Researcher: The target is a plasmid stabilization system protein from Verrucomicrobiota: MGGYEVFMHLTVLESVPKSGAQRQRIMNFIRSLREKPDTPGDFLDKDTSLRVRQVKIVGDYAITYWVDAPVKAVMVVDVRLADN

The starting antibody Fv, numbered sequentially along each chain, is: VH: DVQLQESGPSLVKPSQTLSLTCSVTGDSINNHFWSWIRKFPGNRLEYMGYVDKDGFEYYNPSLKSRISITRDTSKNQYYLDLNSVTTEDTATYYCANVSLEYWGQGTLVTVSA VL: DIVLTQSPATLSVTPGNSVSLSCRASQSVDNILHWYQQKSHESPRLLIKYATTLESGIPSRFRGRGRGTRFRLSINSVETEDFGMYFCQQGYIPPFTFGGGTKLEIK

Modeller: All structures and binding effects here are computed predictions, not experimental measurements.

Researcher: What do heavy N31Q, K53L and S99Y do together?

Modeller: They are predicted to impair binding. In the starting design, our reference, heavy N31 rests against target K18, heavy K53 sits near the like-charged target R23, and heavy S99 hydrogen-bonds to target E14. The variant has no reliable placement, and no single mutation can be blamed.

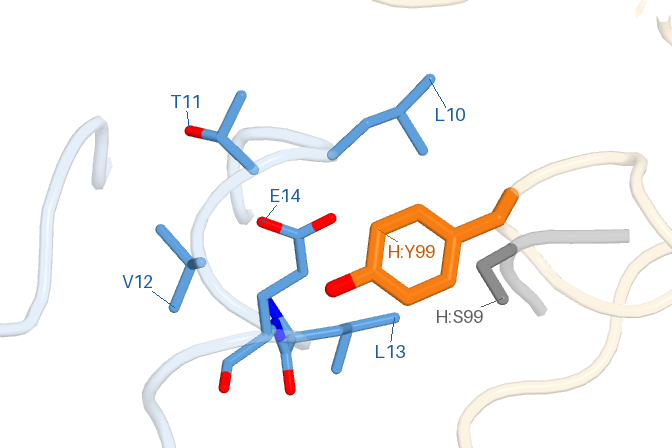
Heavy S99Y beside target L10, L13 and E14, with the old side chain gray, the new one orange and target residues blue. Dashes in these pictures mark polar contacts in a single prediction; the text counts only contacts that most of the models share.

Researcher: And heavy N31S alone?

Modeller: Predicted binding is about unchanged, so the reference stays. Serine still meets the target's loop residue K18, suggesting this CDR-H1 contact does not need asparagine's amide.

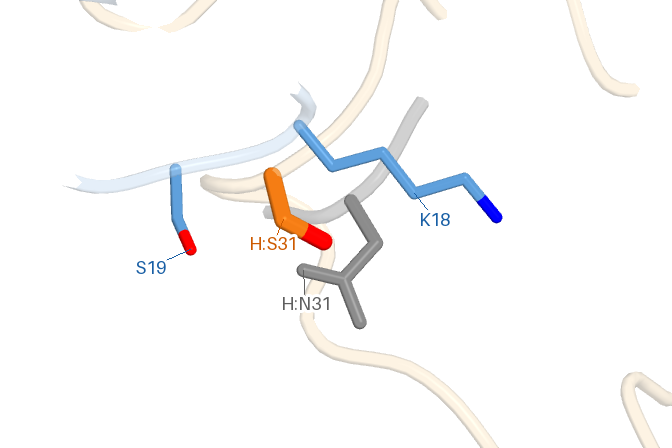
Heavy N31S with target K18 and S19.

Researcher: What about heavy F33M, Y50W and F56H?

Modeller: That combination is a far poorer predicted binder, with no dependable pose. Heavy F33 and Y50 normally cover target L13, while heavy F56 lies against target M8, M27, I30, R31 and R34. Reshaping so much largely nonpolar packing may be the trouble, but this step cannot separate the mutations.

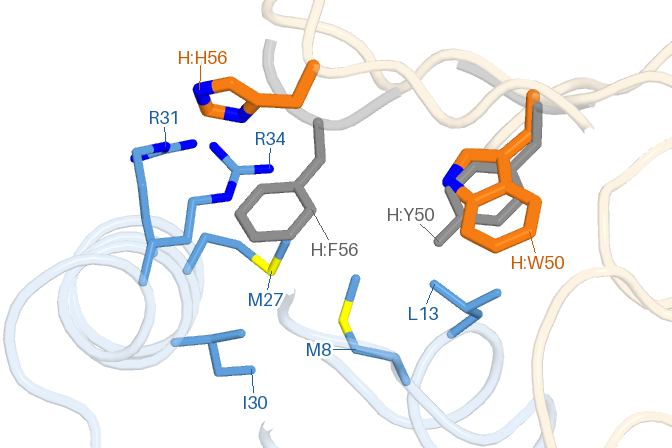
Heavy F56H and Y50W laid onto the earlier design's pose, with target M8, L13, M27, I30, R31 and R34.

Researcher: How does heavy H32S fare?

Modeller: It comes out level in the prediction and is not kept. The CDR-H1 histidine only grazes target K18, and serine only grazes target R23, so little seems to be at stake.

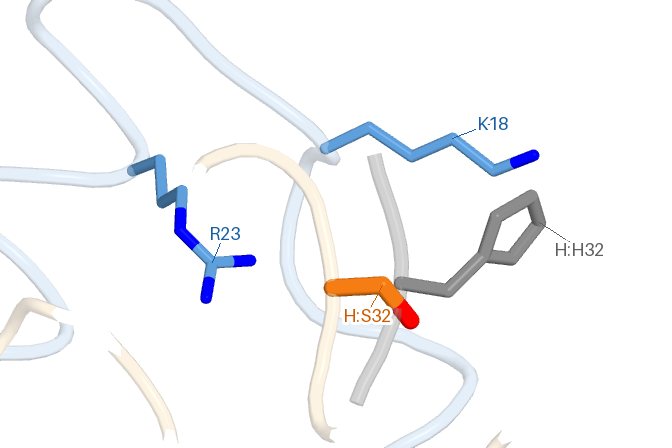
Heavy H32S with target K18 and R23.

Researcher: Suppose we combine heavy N31M and F33R with light F96Y.

Modeller: That is expected to hurt, and the docking becomes uncertain. Besides altering the contact with target K18, it adds polar groups to two phenylalanine sites that flank target L13. Their separate effects are unresolved here.

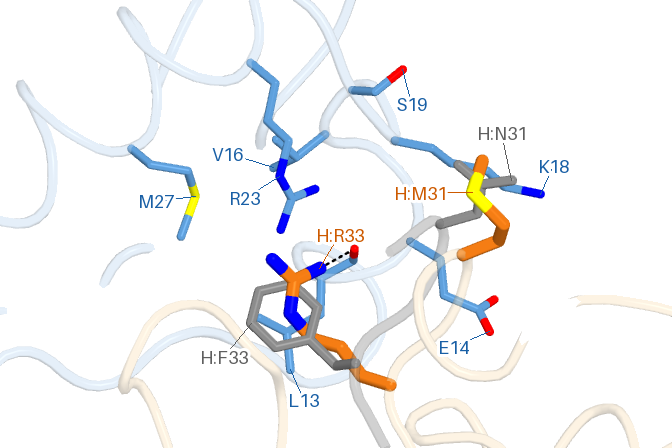
Heavy F33R and N31M with target L13, V16, K18, R23 and M27.

Researcher: What does heavy F33R do by itself?

Modeller: It comes out far behind in the prediction, without a trustworthy pose. This CDR-H1 phenylalanine lies against L13 and M27 on the target's helices. Arginine probably suits that greasy patch badly, and its charge may also be repelled by nearby target R23.

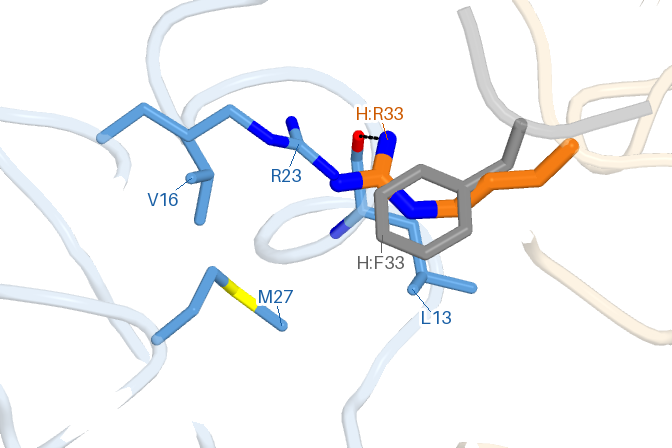
Heavy F33R with target L13, V16, R23 and M27.

Researcher: Next, heavy G55W, F56M and E57D in CDR-H2?

Modeller: This is a better predicted binder and becomes the reference. Heavy G55 and E57 had no steady contacts; now W55 brushes target R31 and R34, and D57 brushes R34. Heavy M56 keeps most of the phenylalanine's partners, trading target I30 for V6. Elsewhere, heavy D27 gains a salt bridge to target K18, while heavy S99 loses its hydrogen bond to target E14. Broader coverage of the helix may help, though the credit belongs to the set.

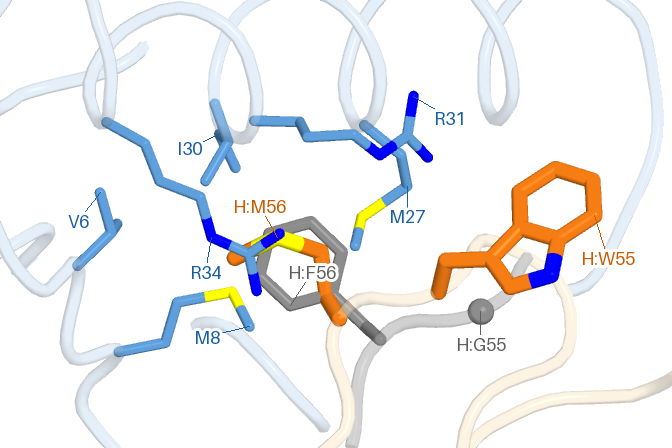
Heavy F56M and G55W with target V6, M8, M27, I30, R31 and R34.

Researcher: What happens with light I93R?

Modeller: It is predicted to impair binding, leaving the complex poorly defined. The CDR-L3 isoleucine leans on M75 in a target strand, a nonpolar contact that a long, charged side chain presumably cannot reproduce.

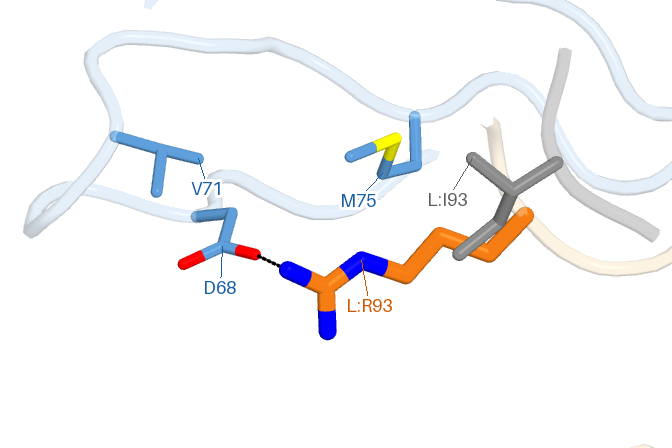
Light I93R with target D68, V71 and M75.

Researcher: And heavy Y58Q with light Y50R and Y92H?

Modeller: The variant comes out behind in the prediction and cannot be placed with confidence. Heavy Y58 touched target F7, light Y50 touched target T11 and hydrogen-bonded to E14, and light Y92 held target H9 through packing and a backbone hydrogen bond. Any of these tyrosines could matter.

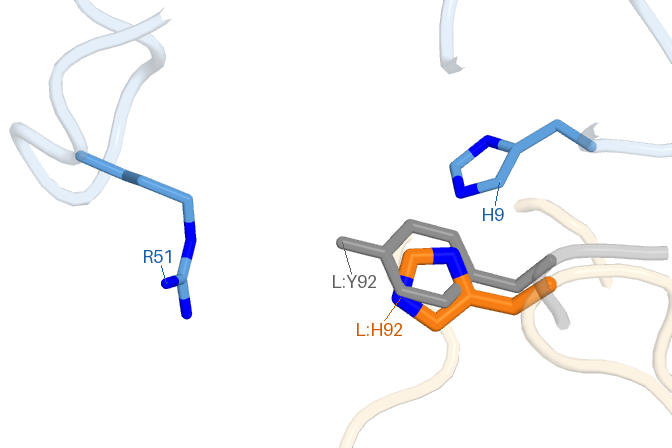
Light Y92H with target H9 and R51.

Researcher: How about heavy S99G?

Modeller: Predicted binding holds steady, and the reference is retained. Glycine loses most of the contact with target E14, and the heavy D27 salt bridge disappears. Serine at this CDR-H3 position apparently contributes little in this design.

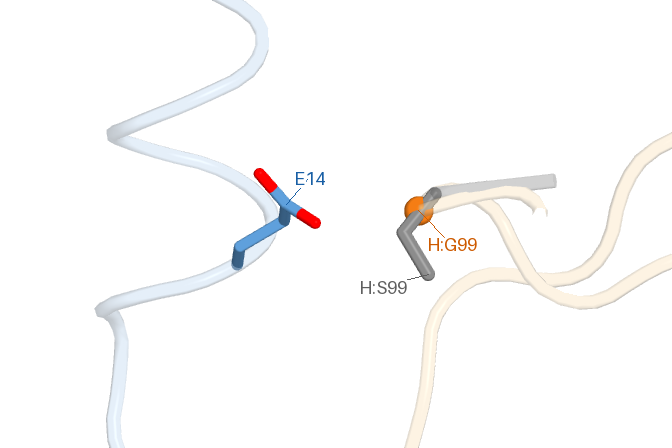
Heavy S99G with target E14.

Researcher: What if heavy M56F restores the phenylalanine?

Modeller: The prediction is essentially a tie, so methionine stays. Phenylalanine regains target I30 and gives up V6. Either hydrophobic residue seems to serve, which suggests the earlier gain owes more to heavy G55W, E57D or both.

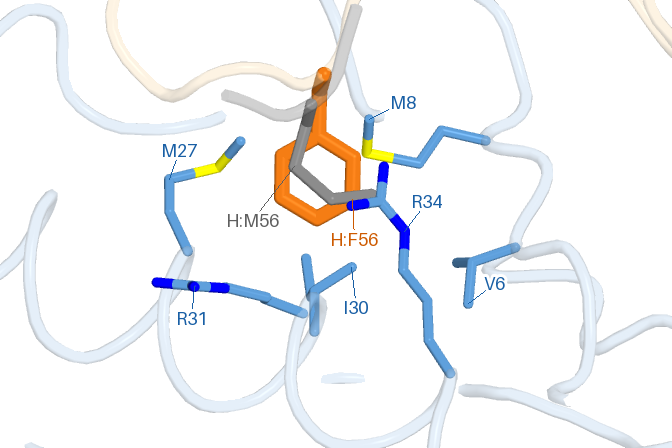
Heavy M56F with target V6, M8, M27, I30, R31 and R34.

Researcher: Now heavy D54Y and S99R with light Y92T?

Modeller: Together they make a poorer predicted binder whose orientation is unclear. Heavy D54 loses the charge it needs for its salt bridge to target R23, a plausible cost. However, the side chains facing target E14 and H9 change too, so the cause remains open.

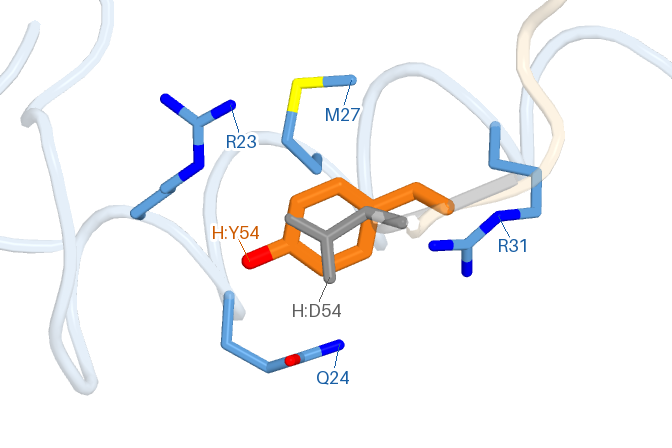
Heavy D54Y with target R23, Q24, M27 and R31.

Researcher: What does heavy Y50W do alone?

Modeller: It is predicted to improve binding and joins the reference. Tryptophan meets target L13 as tyrosine did, and its larger ring may fill the space better. Heavy H32 gains backbone hydrogen bonds with target K18 and R23, and heavy D54 reaches target Q24, while the heavy D27 salt bridge and heavy Y58's contact with target F7 vanish. The earlier setback involving Y50W therefore probably reflects its companion mutations or the different background.

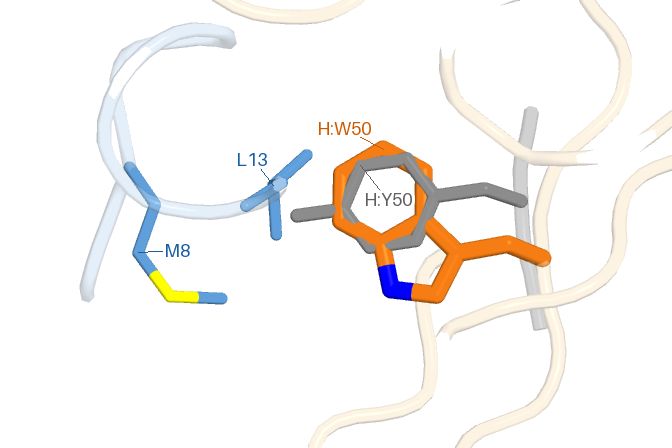
Heavy Y50W with target M8 and L13.

Researcher: And heavy N31G, M56E and V98K?

Modeller: They are expected to hurt badly, and no convincing pose emerges. Glycine removes the side chain against target K18, and charges replace heavy M56, by target V6, M8 and M27, and heavy V98, on target L13. Burying those charges is a likely penalty, though neither is isolated.

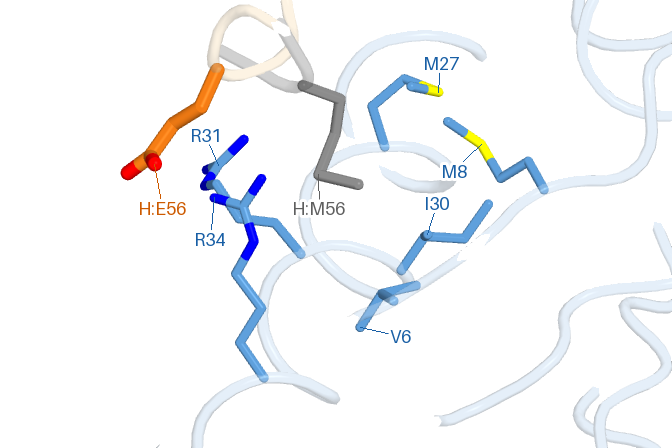
Heavy M56E laid onto the earlier design's pose, with target V6, M8, M27, I30, R31 and R34.

Researcher: What about heavy S99T?

Modeller: It comes out ahead in the prediction and is carried forward. Threonine keeps the contact with target E14 and also reaches L10, plausibly through its extra methyl group. Glycine was neutral here, while bulky tyrosine and arginine appeared only in losing combinations, so a modest addition seems to fit.

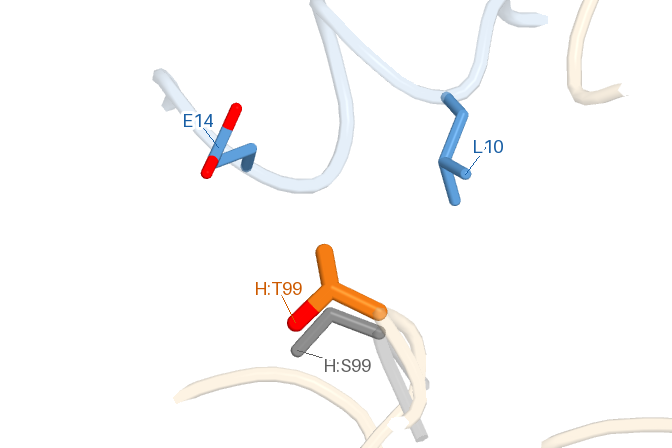
Heavy S99T with target L10 and E14.

Researcher: How does light F96Y do alone?

Modeller: It is a much poorer predicted binder, with no settled pose. This CDR-L3 phenylalanine presses on target L10 and L13. Tyrosine adds only a hydroxyl, which may be crowded or left without a hydrogen-bond partner between those leucines.

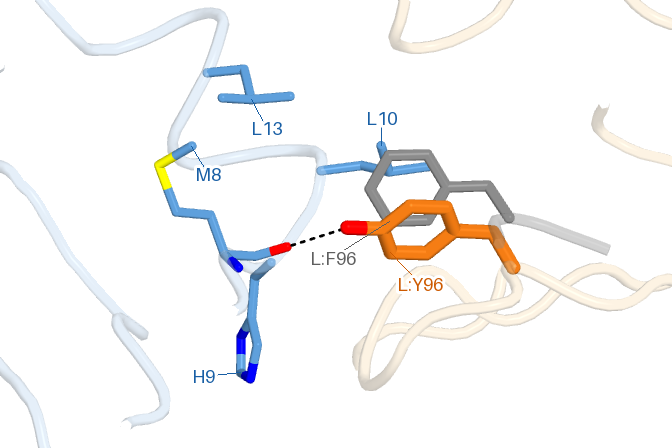
Light F96Y with target M8, H9, L10 and L13.

Researcher: Which design is best overall?

Modeller: The one carrying heavy Y50W, G55W, F56M, E57D and S99T, with the light chain unchanged. It is a far better predicted binder than the start, and its modelled interface is confident: VH: DVQLQESGPSLVKPSQTLSLTCSVTGDSINNHFWSWIRKFPGNRLEYMGWVDKDWMDYYNPSLKSRISITRDTSKNQYYLDLNSVTTEDTATYYCANVTLEYWGQGTLVTVSA VL: DIVLTQSPATLSVTPGNSVSLSCRASQSVDNILHWYQQKSHESPRLLIKYATTLESGIPSRFRGRGRGTRFRLSINSVETEDFGMYFCQQGYIPPFTFGGGTKLEIK

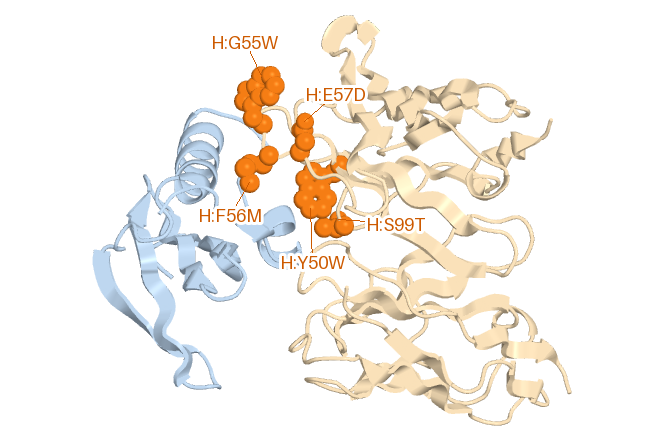
The whole final complex, with the target pale blue, the binder pale orange and side chains that differ from the start as orange spheres.

Researcher: What does this target want from a binder?

Modeller: The predictions favor nonpolar cover for target L10 and L13: phenylalanine at heavy 33 and light 96, tryptophan at heavy 50, and compact residues such as heavy V98 and T99. They also favor methionine or phenylalanine at heavy 56 against target M8 and M27, heavy W55 by target R31 together with heavy D57, and a hydrophobic light 93 on target M75.

Around that core, the modelled interface pairs heavy D52 and D54 with target R23, light K49 and Y50 with target E14, and the light G91 and Y92 backbone with target L10 and H9, though none of these is tested alone. Heavy 31 and 32 each tolerate serine in the starting design. The clearest things to avoid, according to the predictions, are arginine at heavy 33 or light 93 and even an added hydroxyl at light 96.